# A nanobody against a leech homeobox domain

The nanobody covered a mostly helical surface of a homeobox domain-containing protein from Helobdella robusta, where hydrophobic side chains lay among lysines and arginines.

Target sequence: LKRLRTAFTTAQMNCLEKIFRFRHYLVGERRRELASKLGLTETQVKVWFQNRRTKEKKMADEAAYKNL

Starting nanobody: EVQLVESGGGLVEAGGSLRLSCVASGLNLSSYDMAWFRQVPGQEREFVSHIFWFIGFSYYADSVKGRFTISRDNAKNAMYLQMNELKPDDTAVYYCAAIDSKSASNMNSPDYDFWGQGTQVTVSS

Structure prediction before any mutation:
Amino acid sequence: LKRLRTAFTTAQMNCLEKIFRFRHYLVGERRRELASKLGLTETQVKVWFQNRRTKEKKMADEAAYKNL
Amino acid sequence: EVQLVESGGGLVEAGGSLRLSCVASGLNLSSYDMAWFRQVPGQEREFVSHIFWFIGFSYYADSVKGRFTISRDNAKNAMYLQMNELKPDDTAVYYCAAIDSKSASNMNSPDYDFWGQGTQVTVSS
Repeated sequence: LKRLRTAFTTAQMNCLEKIFRFRHYLVGERRRELASKLGLTETQVKVWFQNRRTKEKKMADEAAYKNL
Repeated sequence: EVQLVESGGGLVEAGGSLRLSCVASGLNLSSYDMAWFRQVPGQEREFVSHIFWFIGFSYYADSVKGRFTISRDNAKNAMYLQMNELKPDDTAVYYCAAIDSKSASNMNSPDYDFWGQGTQVTVSS
């Protein structure tokens, strides 16, 4: 599903955000484990982390531009 | 008054096992994430393991992955670290730590709200 639009619950989003801030990458068996604990598919978690890393990069690029 | 009390440390031969406990009082661990750190004298504290308490999800330092297991017991308001296949390099003082689950933390910043006083683990060759 290339354009999966997922309505995460507040609890799911809070958990995903906390885990991302701790470590930006989650792959393999660990990703499947998190997905199961959150009641999500592995693909939903994978895409969430991919999108969140992209957001983090955009924030870093904007901060670097402001300091020019 | 918040207290984190570690126990279970001691002297063990290489290849052996120990189970550390961290019991909390003055706080309900369901509102906190928990971690284990260790420190050798003259060195900075080293991350060992972190558990996101409510969900029971955990991370480990590469040096202990596959040998150590962090766990929780909500009924006892306690956290554990099962340490298997111990090596002399695991010799250190082990600390448990807690951070409000609403706060951010990461492996490279020991910015935890509460810390225990530590328990010594000594692994002889």

Numbering runs sequentially along each chain. All structures and outcomes here were computed, and none was confirmed by experiment.

At the start, the binder's CDR2 lay across target C15, I19, F22, L26, L34 and L38, while CDR1 and CDR3 met target K18. Each step applied several swaps to the incumbent, the best design so far.

## Step 1: I55V, F57I, S58Y, S103P

With I55V, F57I and S58Y in CDR2 and S103P in CDR3, predicted binding was weaker. No reliable pose emerged. Binder I55 and F57 had covered target C15, I19, L34 and L38, so smaller side chains may have left gaps. The backbone hydrogen bonds from S58 to target R30 and S103 to target K18 may also have suffered.

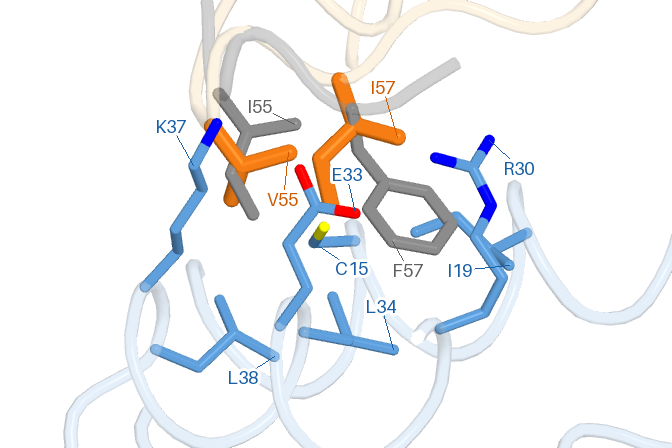
F57I and I55V near target I19, L34 and L38, with old side chains gray, new ones orange and target residues blue. Dashes in these pictures mark polar contacts in a single prediction; the text follows the consensus of the predictions, so the two can differ.

## Step 2: I55L, N106V, M107Q

The combination of I55L in CDR2 with N106V and M107Q in CDR3 came out behind in the prediction, and its placement was uncertain. Both CDR3 residues had rested on target F22, a ring that polar glutamine may suit less well than methionine.

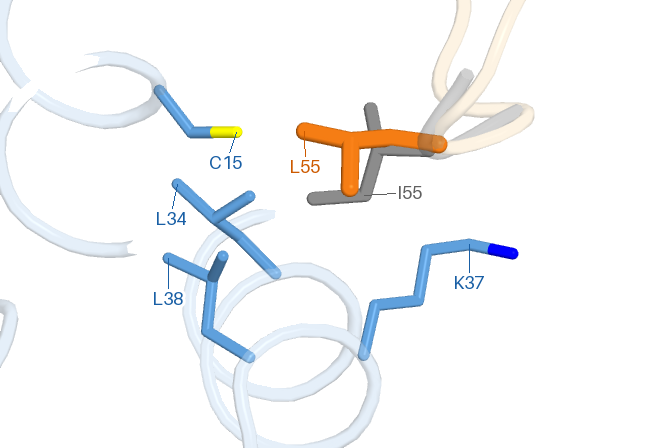
I55L overlaid on the earlier pose, beside target C15, K37 and L38.

## Step 3: F52M, A104Y

F52M in CDR2 and A104Y in CDR3 were together predicted to be neutral, so the incumbent stayed. Methionine kept target K18 and I19 but exchanged F22 for C15. Where alanine had grazed target R21, tyrosine lay against N14, E17 and R21 and hydrogen-bonded to N14. Losses elsewhere, including binder H50's contact with target F22, may have offset this.

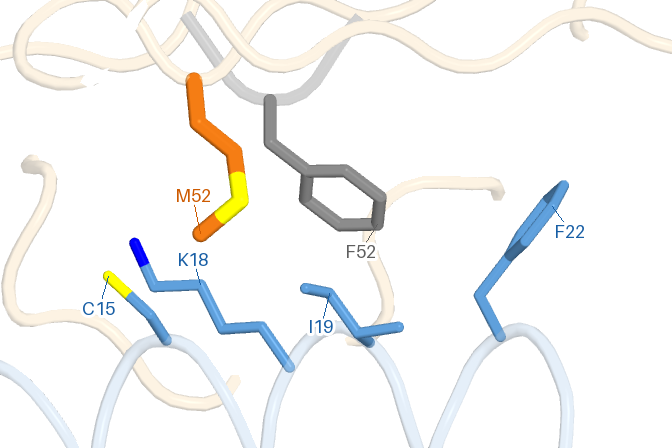
F52M with target C15, K18, I19 and F22.

## Step 4: S58T, S101A, S103R, S105A

The calculation favored S58T in CDR2 with S101A, S103R and S105A in CDR3, and this became the incumbent. T58 and A101 kept their hydrogen bonds to target R30 and K18, as backbone bonds can despite a change of side chain. R103 lost the bond serine had made to target K18.

Binder A105 settled against target F22, which serine had only brushed, and A104 against target R21. A methyl group plausibly suits the aromatic ring better than a hydroxyl, though no swap was isolated.

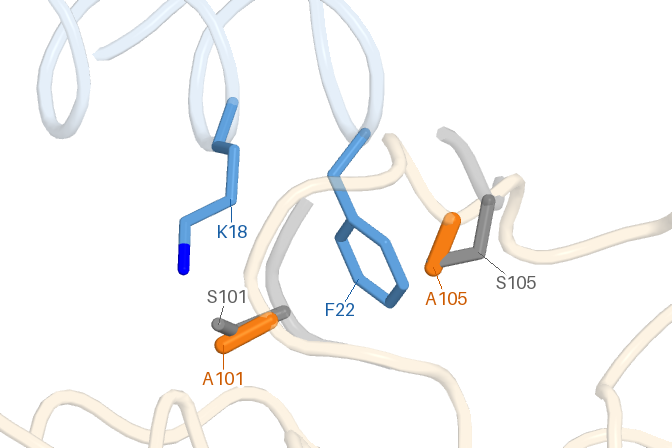
S105A and S101A beside target K18 and F22.

## Step 5: D33P, F52L, A101P, A105F

D33P in CDR1, F52L in CDR2, and A101P and A105F in CDR3 made predicted binding much weaker. The complex could not be modelled confidently. D33P removed the charge that had paired with target K18, and proline might also have distorted the backbone at 101, which bonded to the same lysine.

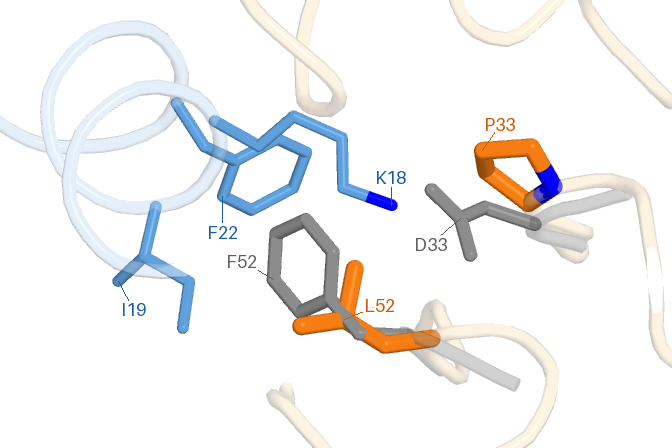
F52L and D33P overlaid on the earlier pose, near target K18, I19 and F22.

## Step 6: F54S, A104G, M107P

Predicted binding was stronger after F54S in CDR2 and A104G and M107P in CDR3, and all were carried forward. Binder F54 had lacked a stable contact, and serine just reached target C15. Glycine loosened the contact with target R21, while proline rested on target F22 as methionine had. These contacts do not explain the gain, although proline may have steadied the loop.

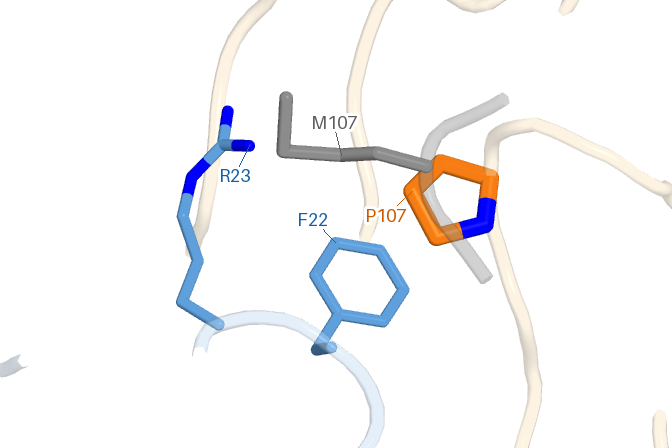
M107P beside target F22 and R23.

## Step 7: S54D, F57L, Y59H

The CDR2 swaps S54D, F57L and Y59H came out far behind in the prediction. Binder F57 had spanned target I19, L26, R30, E33, L34 and K37, but leucine reached only I19 and E33. H59 gained a hydrogen bond to target R23 and lost I19, while D54 merely grazed target K18. Reduced hydrophobic coverage was a likely cost.

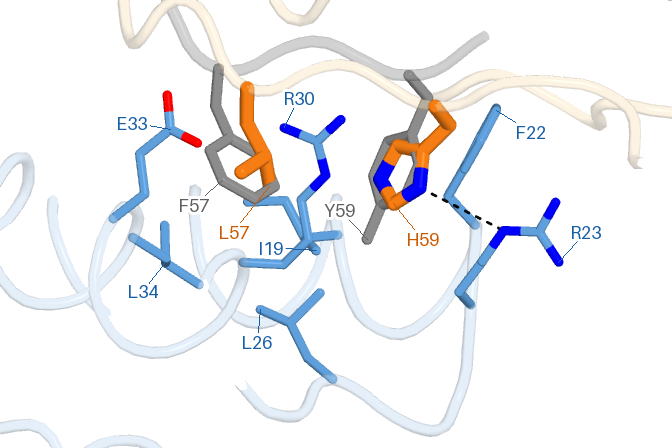
F57L and Y59H with target I19, F22, R23 and L34.

## Step 8: H50I, F52V, F57Y

H50I, F52V and F57Y, all in CDR2, were strongly disfavored by the calculation. I50 still met target F22, but V52 lost that ring and scarcely reached K18 and I19, probably being too short. Y57 hydrogen-bonded to the backbone of target R30 but left L26, and binder I55 and T58 lost their backbone bonds to target K37 and R30.

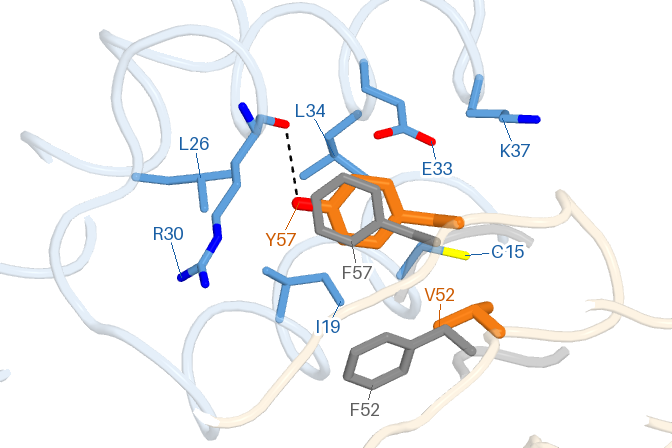
F57Y and F52V near target I19, R30 and L34.

## Step 9: I55Y, F57V, Y59K, A101P

I55Y, F57V and Y59K in CDR2, with A101P in CDR3, were predicted to be highly deleterious. No dependable pose was found. The swaps removed the rings at 57 and 59 that had covered target I19, and lysine may have been repelled by target R23.

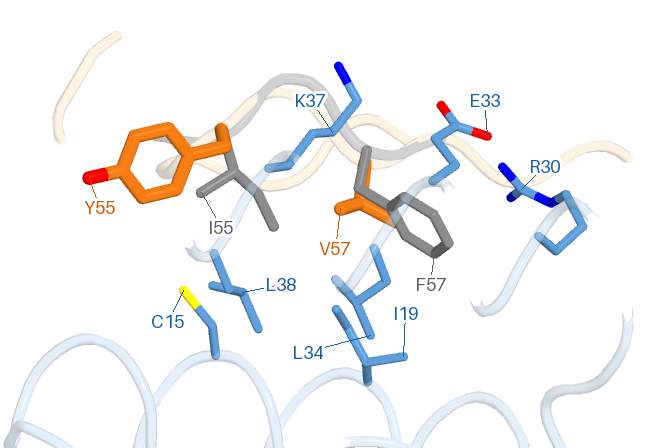
F57V and I55Y overlaid on the earlier pose, near target I19, L34 and L38.

## Step 10: D33E, F57V, R103N

Predicted binding was far weaker with D33E in CDR1, F57V in CDR2 and R103N in CDR3, and the binder's position was unresolved. Glutamate kept the charge that had paired with target K18, though with a longer reach, and R103 had held no lasting contact. Losing F57's broad contact was the likeliest cause.

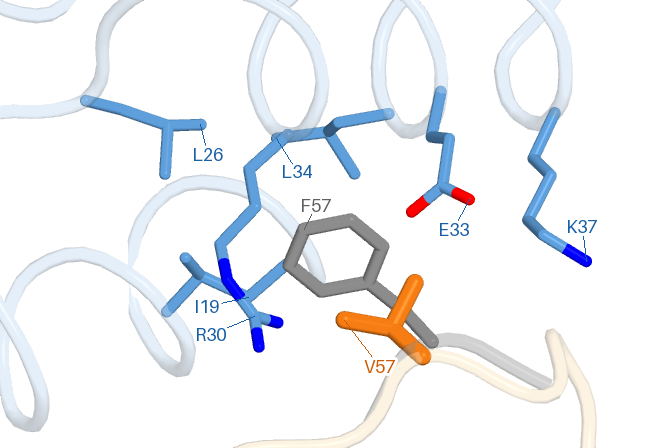
F57V with target I19, L26, R30 and L34.

## Step 11: F52H, P107Y, Y112M

The calculation heavily disfavored F52H in CDR2 with P107Y and Y112M in CDR3. It gave no trustworthy pose. All the replaced residues had bordered target F22, Y112 only faintly. Histidine may have been too polar beside target I19, and tyrosine too bulky for proline's place.

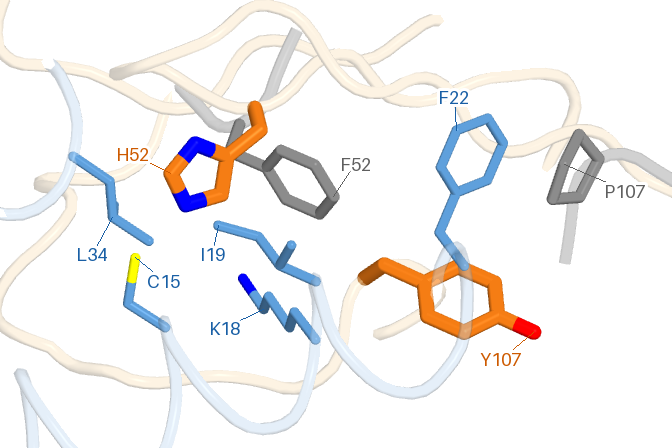
F52H and P107Y near target K18, I19 and F22.

## Step 12: H50W, G104Y

H50W in CDR2 and G104Y in CDR3 fell far behind in the prediction. Tyrosine lay against target E17, K18 and R21, but tryptophan lost histidine's contact with target F22, and binder F57 left target L26. Since Y104 had appeared in the neutral step 3, a poor fit of tryptophan seemed more likely.

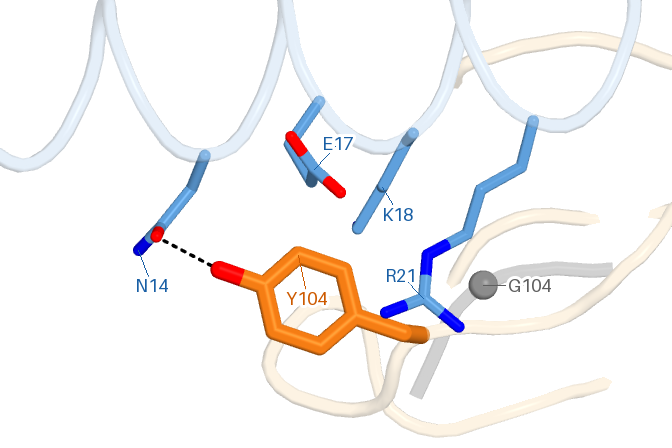
G104Y with target N14, E17, K18 and R21.

## Step 13: A105L, P107F

The CDR3 pair A105L and P107F was predicted to be deleterious. Both positions touched target F22 before and after, so the contacts leave the loss unexplained. The extra hydrophobic bulk reached no new target residue.

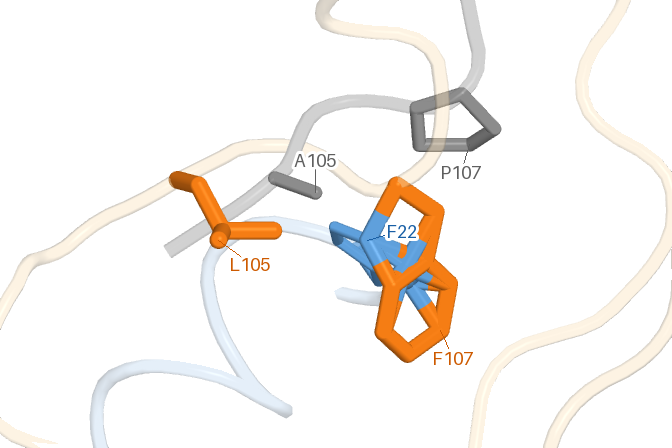
A105L and P107F beside target F22.

## Step 14: H50Q, R103L

With H50Q in CDR2 and R103L in CDR3, predicted binding was much weaker. Glutamine still touched target F22, leucine brushed target R21, and binder Y59 lost target I19. Such modest changes hardly account for the drop, although histidine's compact ring may have fitted especially well.

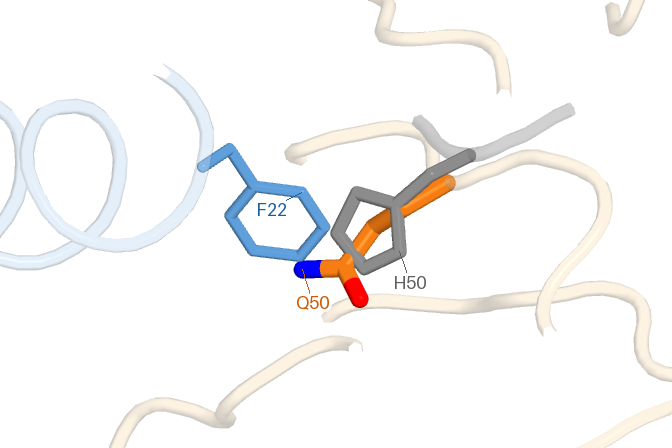
H50Q beside target F22.

## Step 15: F52E, F57I

F52E and F57I in CDR2 were predicted to be severely deleterious, and no convincing complex formed. Both phenylalanines had covered target I19. Glutamate could in principle pair with target K18, but burying a charge beside I19 and F22 would probably be costly.

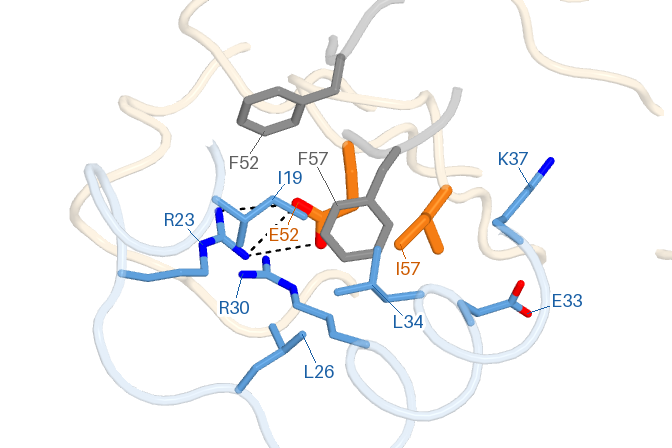
F57I and F52E near target I19, L26 and L34.

## Step 16: N28T, L29I, G104L, S109P

N28T and L29I in CDR1, with G104L and S109P in CDR3, came out far behind in the prediction. L104 lay against target K18, which glycine had grazed, and the other positions stayed clear of the target. The contacts offer no explanation, though loop shape may have changed.

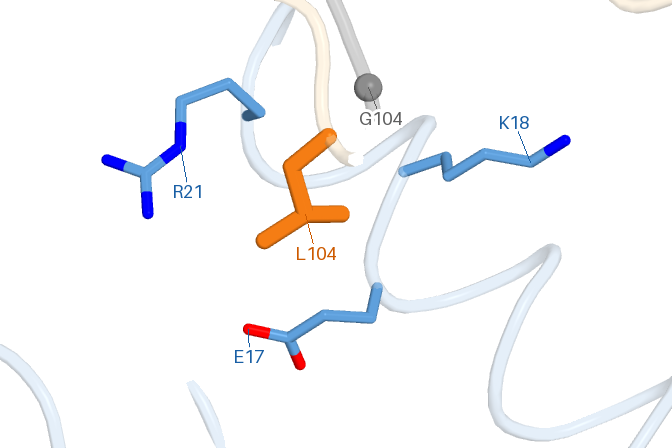
G104L with target E17, K18 and R21.

## Step 17: H50M, T58E

The calculation disfavored H50M with T58E, both in CDR2. M50 kept target F22 and E58 kept the backbone bond to target R30, but the pose shifted. Binder F52 moved from target F22 toward C15, and F57 lost target L26, which may have outweighed any attraction between glutamate and R30.

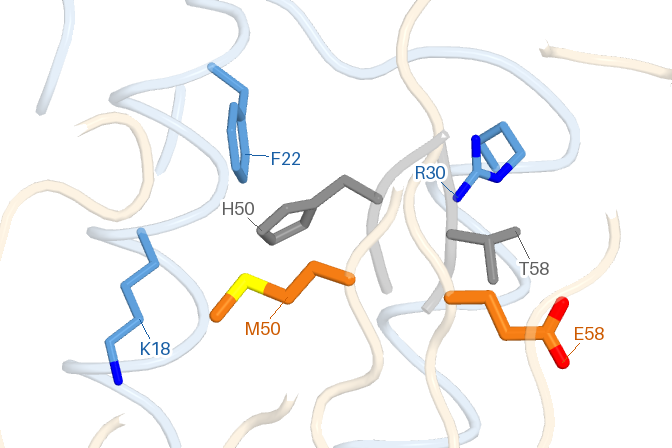
H50M and T58E near target K18, F22 and R30.

## Step 18: S54N, G104N, A105P

Predicted binding was weaker with S54N in CDR2 and G104N and A105P in CDR3. N54 lost serine's faint contact with target C15, N104 leaned on target R21, and P105 stayed on target F22. No clear cause was visible in these contacts.

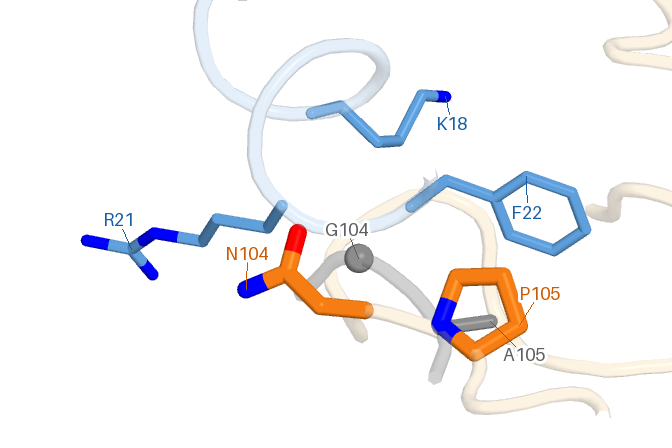
G104N and A105P beside target K18, R21 and F22.

## Step 19: I99V, D100L

I99V and D100L in CDR3 came out ahead in the prediction and were kept. Neither position held a target contact before or after. Binder Y59 lost target I19, and framework K65 came close to the like-charged target R23, so the contacts do not explain the gain. An indirect effect on CDR3's shape was possible.

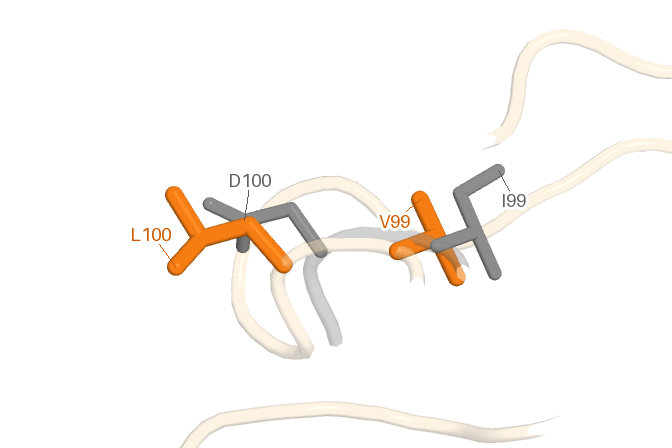
Close-up of I99V and D100L, with no target residue near enough to be drawn.

## What the predictions favor

The best design combined the swaps from steps 4, 6 and 19. Its predicted binding was much stronger than the starting nanobody's, with moderate confidence in the modelled interface.

Final nanobody: EVQLVESGGGLVEAGGSLRLSCVASGLNLSSYDMAWFRQVPGQEREFVSHIFWSIGFTYYADSVKGRFTISRDNAKNAMYLQMNELKPDDTAVYYCAAVLAKRGANPNSPDYDFWGQGTQVTVSS

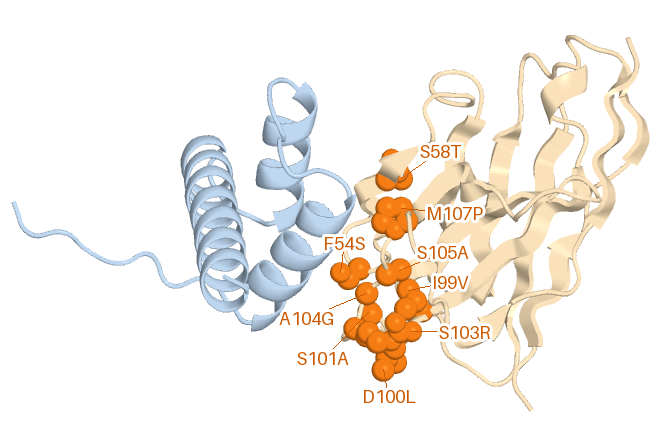
The final complex, with the target pale blue, the binder pale orange and side chains that differ from the start as orange spheres.

Because swaps always came in groups, preferences at single positions remain inferences. The predictions favor a hydrophobic CDR2 face: F57 across target I19, L26 and L34, I55 against target C15 and L38, and F52 over target K18, I19 and F22. Every variant that replaced F57 fell behind, and at 52 only methionine appeared in a design that held level.

Around target F22, they favor the binder rings of F47, H50 and Y59, with compact CDR3 residues such as A105 and P107. At the polar edge, they favor D33 paired with target K18, and backbone hydrogen bonds from binder T58, A101, K102 and R103 to target R30, K18, N14 and R21, respectively.

The calculations argue against shrinking the CDR2 aromatics, putting a charge at 52, replacing H50 or D33, placing proline at 101, or adding bulk at 105 and 107.